Scientist: The target is the CHRD domain-containing protein from Tellurirhabdus, and the sequence here may be only one domain of it.
Target sequence: MKKRFAFFLPALLASTLMLSSCTNDDAPDKRENVEFEATINSSQTIPRTTTPGTGTFAGSYNKNSKTLTYTVTYSGLTPARGGLYSMADLTTQVGPRQVPFNTVATSPIQGTVRLSQQQENYLFDNQMYVNLTTGPENAPTGAIRGNIRAKTY
Starting binder, a minibinder of 76 residues: DERLFRQSTAHVRRFRELYEAGTLTEDDRRELLERGRELYARLMEAVANGPNPYTDAFPSLAGIIAEILEILRAMQ

Folding the sequences together gives this model.
């Protein structure tokens, strides 16, 4: 006899309001930026690892200018390489580096990049991740990763 | 390097498709084992060529393929 568990999570309240406040007439861009976030750790690496270290990603994307402004923090490792990567698909969840980080030696890592249409699609399709590694031969070992998602409020 | 990346991701998708559908035959298992061993070796060799956008993913792809190989061997 099968044990049947009727467990039901109530539907999420779809209450997120994305409308930015009205700007004045001398502001050149009235922008509804989309905010993106990730926690960065070794439990998200593929395969999973036990590399010490944690971090955060915060990005603000302007759909009009196609510009992503981001800040990455980390502690507990000494990265040598990093960037924003695309996933081939949601099955494999790894792929090429799309946005290299120019320097990773100090936290925070900050940058601004104009995304191509394909890179924007990766970002909004949950196919983008941040990765920091202590060396190219050490990925996924010696790496921390964070899958990037749009913030929900 | 892009070709090897595409071949490796196609291999992973093929395995998942057959495995989740419950349609993986013994012939499929043998084919996937042989192909997976080949791709794993090529991925690890290519890592030694130095970093580029595609090769950054190769150790992880090799790890995924190694997990698939373990699953396929356990089905014996």
């Amino acid at each position: 006899m099968k044990k049947r568990f009727a467990f039901f999570l109530p539907a999420l309240l779809a209450s997120t309001l994305m409308l930015s406040s009205c700007t004045n007439d001398d502001a050149p861009d009235k922008r509804e930026n989309v905010e993106f976030e990730a926690t960065i750790n070794s439990s998200q690496t593929i395969p999973r690892t036990t590399t010490p270290g944690t971090g955060t990603f915060a990005g603000s994307y302007n759909k009009n200018s196609k510009t992503l402004t981001y800040t990455v923090t980390y502690s507990g490792l000494t990265p040598a390489r990093g960037g924003l990567y695309s996933m081939a698909d949601l099955t494999t969840q790894v792929g090429p580096r799309q946005v290299p980080f120019n320097t990773v030696a100090t936290s925070p890592i900050q940058g601004t990049v104009r995304l191509s249409q394909q890179q924007e699609n990766y970002l909004f399709d949950n196919q983008m991740y941040v990765n920091l590694t202590t060396g190219p031969e050490n990925a996924p070992t010696g790496a921390i990763r964070g899958n990037i998602r749009a913030k929900t409020y | 390097d892009e070709r090897l990346f595409r071949q490796s991701t196609a291999h992973v998708r093929r395995f998942r498709e057959l495995y989740e559908a419950g349609t993986l035959t013994e012939d499929d298992r043998r084919e996937l084992l042989e192909r997976g061993r080949e791709l794993y070796a090529r991925l690890m060799e290519a890592v030694a060529n130095g970093p580029n956008p595609y090769t950054d993913a190769f150790p992880s792809l090799a790890g995924i393929i190694a997990e698939i190989l373990e699953i396929l061997r356990a089905m014996q």
The structures are modelled, and each change in binding is judged by how a structure prediction model rates the interface; nothing here is measured.

Scientist: The first substitution is Phe5Ala, in the binder's helix 1. Phe5 rests against the target's Ala88, Gly95 and Pro96. For predicted binding to the target, is this variant an upgrade or a downgrade?

Colleague: A downgrade, by prediction, and a large one. The model no longer places the binder with any confidence, so Ala5 has no contacts worth reading. The likely reason is size: alanine is far smaller than phenylalanine and gives up the broad aromatic surface that covers those three residues. The starting design stays as the working design.

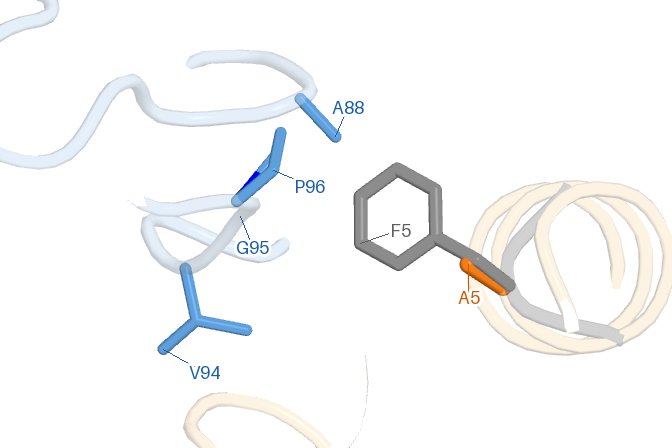
Close-up of Phe5Ala laid onto the earlier design's pose, with the target's Ala88, Val94, Gly95 and Pro96; the old side chain is gray, the new one orange and the target's residues blue. Here and below, any dashes link polar atoms that lie close in one sampled model; the text goes by what most predictions agree on, which may be fewer bonds.

Scientist: Next is Arg16Tyr, further along helix 1. Arg16 lies against the target's Thr91 and hydrogen-bonds to it. What is the predicted verdict on Arg16Tyr?

Colleague: Neutral, as modelled. Tyr16 still lies against Thr91, but without the hydrogen bond, and elsewhere the binder's Pro59 loses its touch on the target's Ala139. Perhaps tyrosine's large side chain makes up for the lost hydrogen bond. With no gain to bank, Arg16 stays.

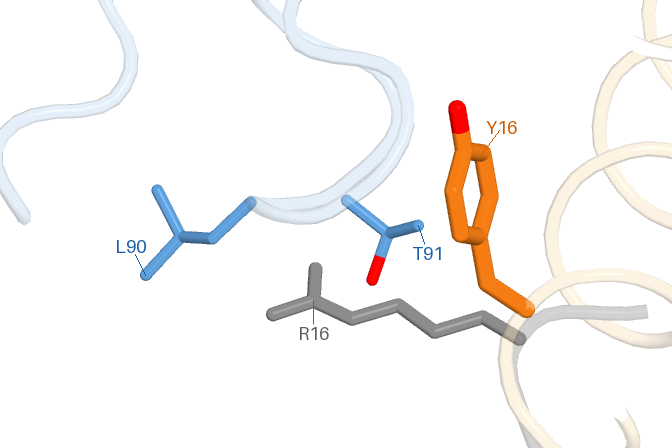
Close-up of Arg16Tyr, with the target's Leu90 and Thr91.

Scientist: Now helix 2, with Arg37Glu. Arg37 has no steady contact with the target. Can you tell me whether predicted binding gets better or worse with this variant?

Colleague: Better, most likely, according to the model. Glu37 doesn't touch the target either, so its own contacts can't explain the gain. There are small shifts in the binder's other helices: Phe5 and Thr9 now reach the target's Asp89, and Leu61 reaches Thr92, while Phe5 lets go of Pro96 and Thr9 lets go of Ala88 and Thr92. The substitution reverses a charge, but how that would help is unclear. Glu37 is carried forward in the working design.

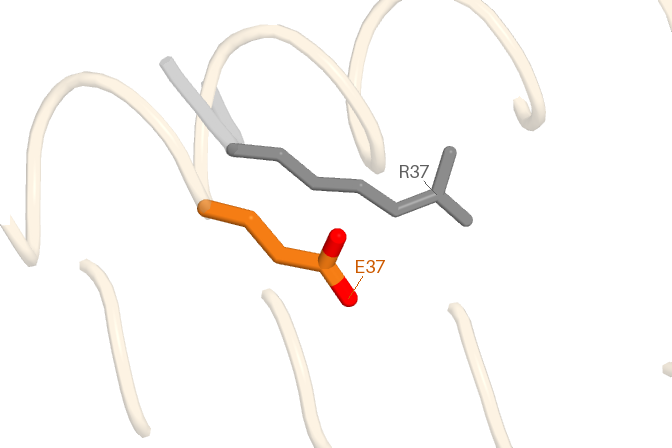
Close-up of Arg37Glu, with no target residue close enough to be drawn.

Scientist: With Glu37 in place, the next substitution is Asp56Met in helix 3. Asp56 touches the target's Arg81 and Tyr85, forms salt bridges with Arg81 and Arg97, and hydrogen-bonds to Tyr85. Is the variant a predicted upgrade or a downgrade?

Colleague: A downgrade, and a large one in the predictions. The binder loses its confident placement altogether. Methionine has no charge, so it can't pair with either arginine, and that is the probable reason. Asp56 stays.

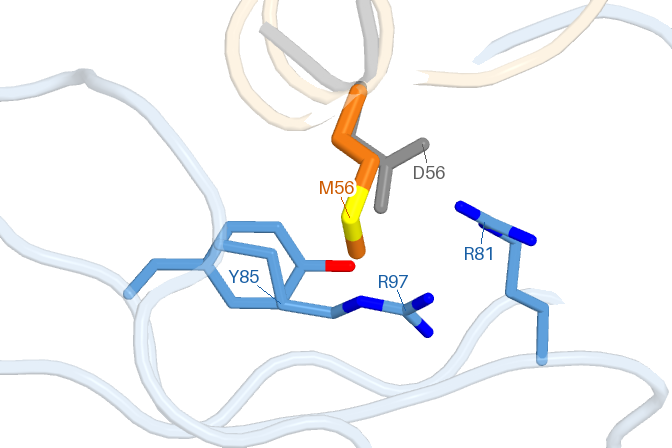
Close-up of Asp56Met laid onto the earlier design's pose, with the target's Arg81, Tyr85 and Arg97.

Scientist: Then Leu61Met, also in helix 3. Leu61 sits against the target's Thr92 and Val94. What is the predicted verdict?

Colleague: Detrimental, by a plain margin, as computed. Met61 keeps Thr92 but loses Val94. Both side chains are nonpolar, so greasiness alone doesn't seem to be enough; leucine's shape may simply suit this spot better. Leu61 stays.

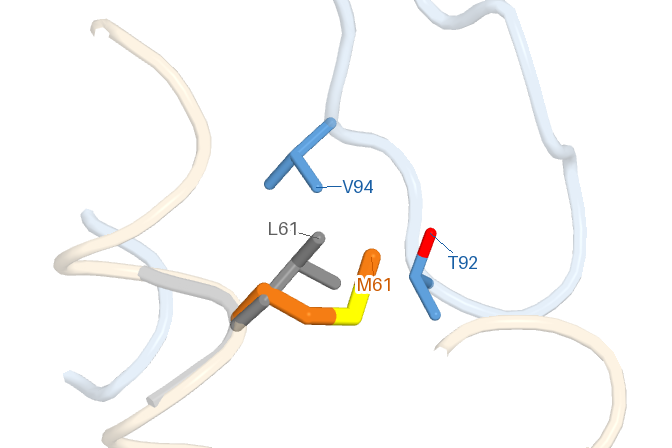
Close-up of Leu61Met, with the target's Thr92 and Val94.

Scientist: Back to position 16 with Arg16Lys. In the working design, Arg16 only grazes the target's Thr91. Does predicted binding get better or worse?

Colleague: Most likely neither, on the model's reckoning. Lys16 also makes only slight contact with Thr91. The binder's pose shifts, and Pro59 again loses Ala139. Lysine keeps the positive charge, but the tyrosine variant does about as well without one, so this position looks tolerant. Arg16 stays.

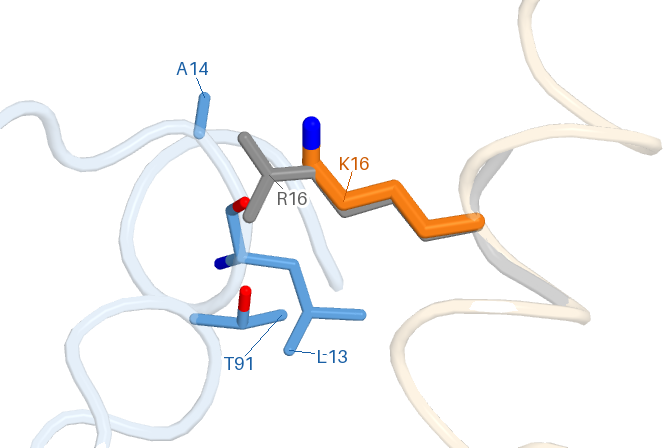
Close-up of Arg16Lys, the old binder laid onto the new pose, with the target's Leu13, Ala14 and Thr91.

Scientist: Thr9Leu is next, one helical turn along from Phe5. Thr9 touches the target's Asp89. Is this an upgrade or a downgrade in predicted binding?

Colleague: A downgrade, predicted to be large. Leu9 leaves Asp89 and settles against Ala88 and Thr92 instead. Around it, Phe5 loses Asp89 and Val94, and Ala57 loses Val94, though Ser60 picks up Val94. Leucine is bulkier than threonine and nonpolar, so it may disturb its neighbours while giving up the polar side chain beside Asp89. Thr9 stays.

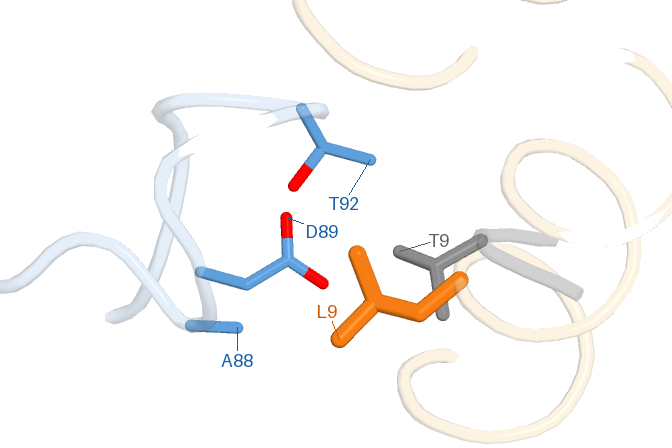
Close-up of Thr9Leu, with the target's Ala88, Asp89 and Thr92.

Scientist: In helix 3 there is Ser60Thr, a small change. Ser60's side chain hydrogen-bonds to the backbone of the target's Ile46. What is the verdict on predicted binding?

Colleague: Detrimental, and strongly so in the model. That is surprising from the contacts: Thr60 keeps the hydrogen bond and also touches Ile46 and Val94, while Pro59 loses Ala139. The listed contacts don't account for so large a drop. Threonine carries one more methyl group than serine, so crowding is a possible cause, but no more than that. Ser60 stays.

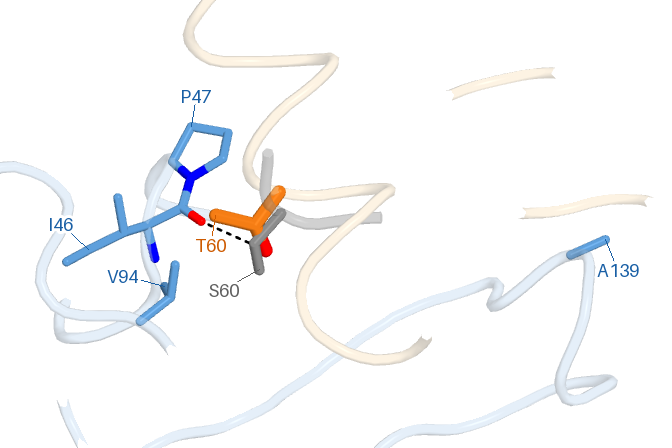
Close-up of Ser60Thr, with the target's Ile46, Pro47, Val94 and Ala139.

Scientist: Now the loop before helix 3, with Pro53Asp. Pro53 shares a backbone-to-backbone hydrogen bond with the target's Arg97. Can you tell me whether predicted binding improves or worsens?

Colleague: It improves, most likely, by the model's estimate. Asp53 keeps the backbone hydrogen bond, and its side chain now touches Arg97 and forms a salt bridge with it. Nearby, the binder's Pro51 makes contact with Arg81. Opposite charges give a natural reason: proline has nothing to offer an arginine's charge, and aspartate does. Asp53 joins Glu37 in the working design.

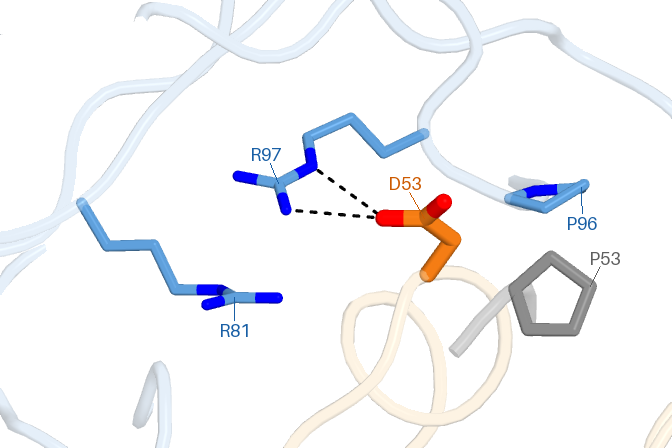
Close-up of Pro53Asp, with the target's Arg81, Pro96 and Arg97.

Scientist: Onto that goes Ala57Trp in helix 3. Ala57 nestles against the target's Val94 and Gly95. Is the variant a predicted upgrade or a downgrade?

Colleague: A downgrade, with a large predicted loss. The model can't settle on a placement for the binder. Tryptophan is the largest side chain there is and alanine one of the smallest, so there is probably no room for it where the helix runs this close to the target. Ala57 stays.

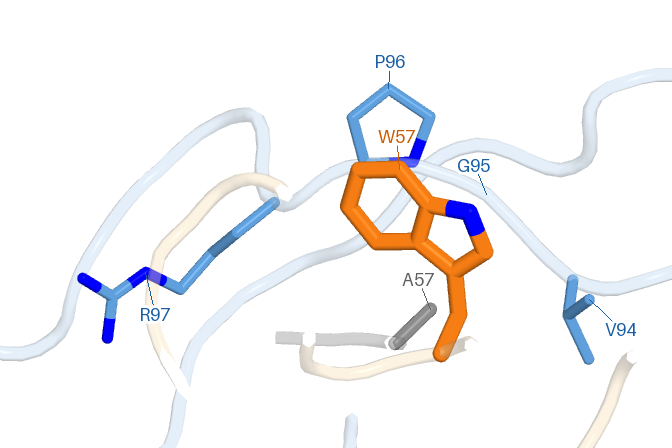
Close-up of Ala57Trp laid onto the earlier design's pose, with the target's Val94, Gly95, Pro96 and Arg97.

Scientist: Two residues along is Pro59Ile. Pro59 touches the target's Ala139 and Pro140. What is the predicted verdict?

Colleague: Beneficial, by a plain margin in the predictions. The contacts alone wouldn't suggest it. Ile59 keeps Pro140 but not Ala139, and elsewhere Pro51 loses Arg81, Asp56 loses its salt bridge with Arg97, and Ala57 loses Val94. Isoleucine is a larger nonpolar side chain, which suits a proline neighbour, but that is only a partial explanation. Ile59 is carried forward with Glu37 and Asp53.

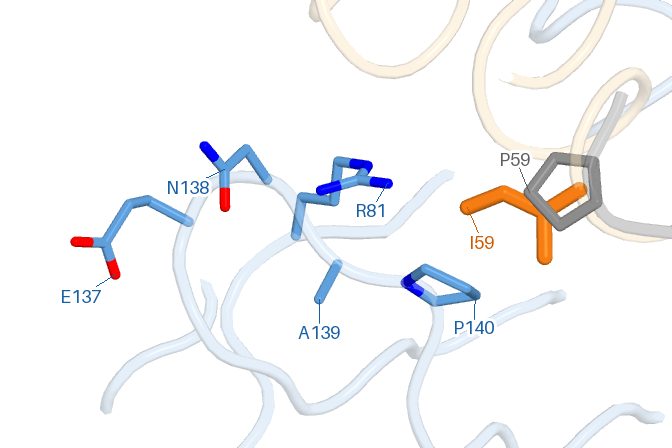
Close-up of Pro59Ile, with the target's Arg81, Glu137, Asn138, Ala139 and Pro140.

Scientist: Position 61 comes round again, as Leu61Tyr. Leu61 still rests on the target's Thr92 and Val94. Better or worse binding, by prediction?

Colleague: Worse, most likely, and plainly so in the model. Tyr61 holds on to both residues and even adds a hydrogen bond to Thr92. Around it, though, Phe5 and Thr9 lose Asp89 and Ile64 loses Thr92, while Phe5 regains Pro96. Tyrosine is larger than leucine, so it may be pushing neighbouring contacts out of place. Leu61 stays.

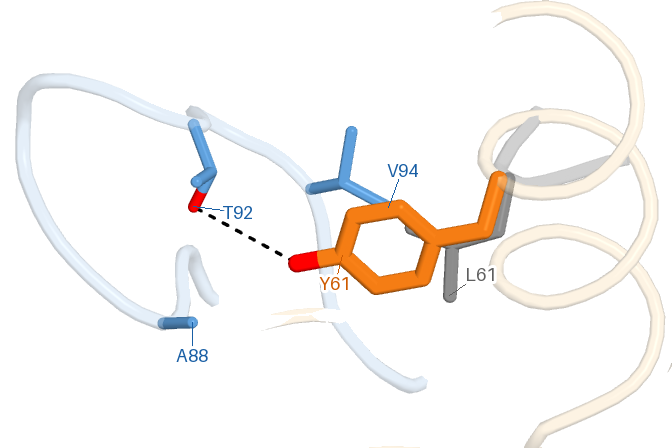
Close-up of Leu61Tyr, with the target's Ala88, Thr92 and Val94.

Scientist: In helix 2, there is Glu38Ile, right beside the earlier change at 37. Glu38 has no steady contact with the target. Is it an upgrade or a downgrade in predicted binding?

Colleague: Neither; the model shows a sideways move. Ile38 doesn't reach the target either, which fits the flat result. Glu38 stays.

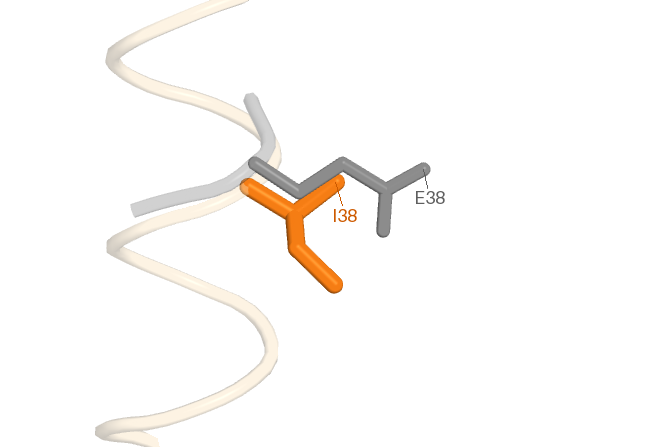
Close-up of Glu38Ile, with no target residue close enough to be drawn.

Scientist: Ala57 gets another trial, as Ala57Gln. In the working design it touches the target's Gly95. What is the predicted verdict on this one?

Colleague: Detrimental, with a large computed drop. As with tryptophan, the binder has no trustworthy placement. Glutamine is polar and much smaller than tryptophan, yet still far bigger than alanine, so size is the explanation that covers both. Ala57 stays.

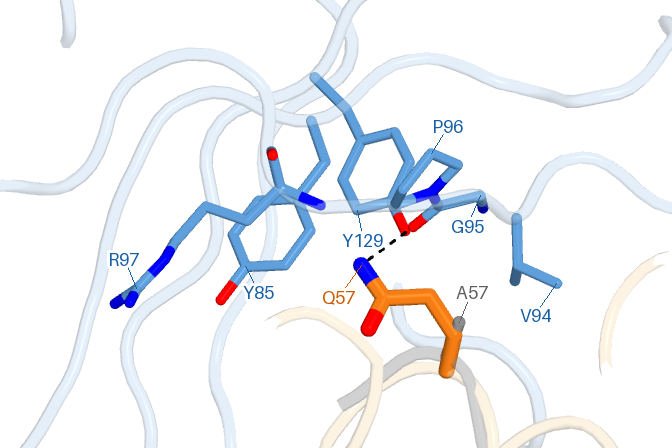
Close-up of Ala57Gln laid onto the earlier design's pose, with the target's Tyr85, Val94, Gly95, Pro96, Arg97 and Tyr129.

Scientist: Leu61Glu puts a charge where Leu61 meets the target's Thr92 and Val94. Can you tell me whether predicted binding gets better or worse?

Colleague: Worse, most likely, and by a large margin as modelled. Glu61 has no steady contact with the target, and the whole pose shifts. Phe5 and Thr9 lose Asp89, and Val12 loses Thr92. A charged side chain is a poor match for nonpolar Val94, which probably contributes. Leu61 stays.

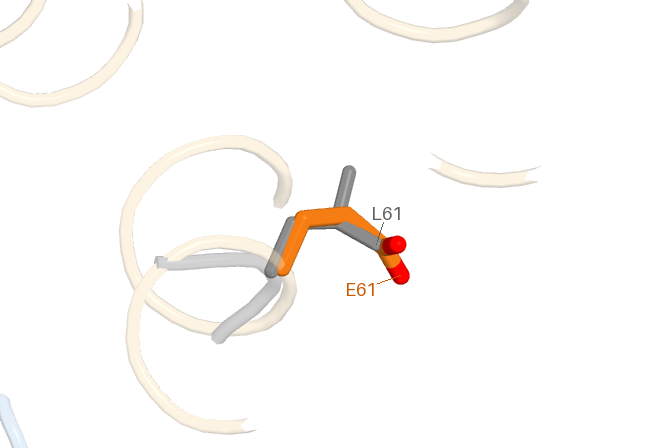
Close-up of Leu61Glu, the old binder laid onto the new pose, with no target residue close enough to be drawn.

Scientist: In helix 1, Val12Thr is a near match in size. Val12 touches the target's Thr92. Upgrade or downgrade, by prediction?

Colleague: Neither; a sideways move in the model. Thr12 keeps the contact with Thr92. Elsewhere, the binder's Val47 touches Asn138, and the backbone of its Asn52 hydrogen-bonds to Arg81, with no overall gain. The similar size of the two side chains may be why so little changes. Val12 stays.

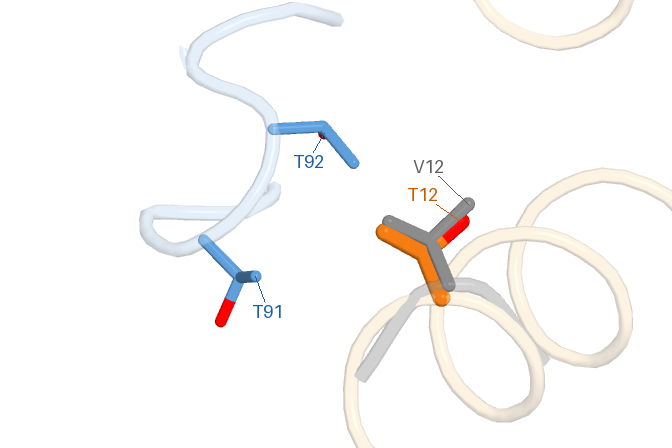
Close-up of Val12Thr, with the target's Thr91 and Thr92.

Scientist: Then Ile59Phe, at the position that was proline at the start. Ile59 touches the target's Pro140. What is the predicted verdict?

Colleague: Neutral, according to the model. Phe59 still touches Pro140, Val47 now reaches it too, and the backbone of Ala48 hydrogen-bonds to Asn138. Both side chains are large and nonpolar, so either probably serves against a proline. Ile59 stays.

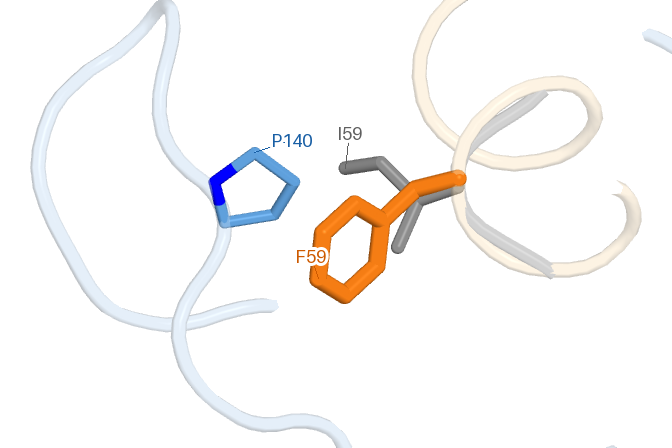
Close-up of Ile59Phe, the old binder laid onto the new pose, with the target's Pro140.

Scientist: Which design is the best overall, then?

Colleague: The one carrying Arg37Glu, Pro53Asp and Pro59Ile. It is predicted to bind far better than the starting design, and the model is confident of its interface. Whether it really binds is unknown.
Final design: DERLFRQSTAHVRRFRELYEAGTLTEDDRRELLERGEELYARLMEAVANGPNDYTDAFISLAGIIAEILEILRAMQ

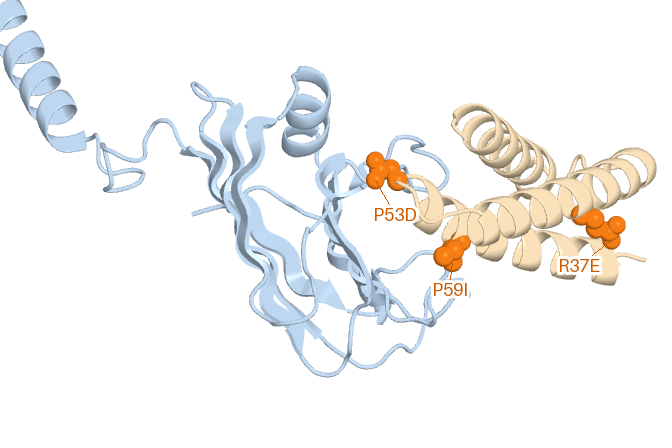
The whole final complex, with the target in pale blue, the binder in pale orange, and the side chains that differ from the start as orange spheres.

Scientist: What does this target want from a binder?

Colleague: The predictions favor acids facing the target's arginines. Asp56 pairs with Arg81 and hydrogen-bonds to Tyr85, and Asp53 pairs with Arg97. Replacing Asp56 with a nonpolar side chain is costly in the model.

They also favor a nonpolar patch with closely fitted sizes. Position 5 wants a large aromatic side chain against Ala88, Val94 and Gly95; only alanine is tried there, and it fails badly in the model. Position 61 wants leucine against Thr92 and Val94: methionine and tyrosine are predicted to be worse, and glutamate much worse. Position 59 does better with isoleucine than proline, and phenylalanine does about as well as isoleucine.

Where the helices run close to the target, small side chains are favored. Position 57 should stay alanine, since both larger replacements cost the model its confident placement. Serine at 60 and threonine at 9 also look best left alone, though each rests on a single substitution, and the reason at 60 is unclear.

Positions 12 and 16 are more forgiving, at least for the replacements tried. Glu37 helps in the predictions without touching the target, so it's a result to keep rather than a rule to copy. Arg13, which pairs with Asp89, and Ile64, which sits against Ile46, Pro47 and Thr92, also belong to the modelled interface, but no substitution tests them.

So the things to avoid are bulk at 57, a charge at 61, a lost acid at 56 and a trimmed side chain at 5.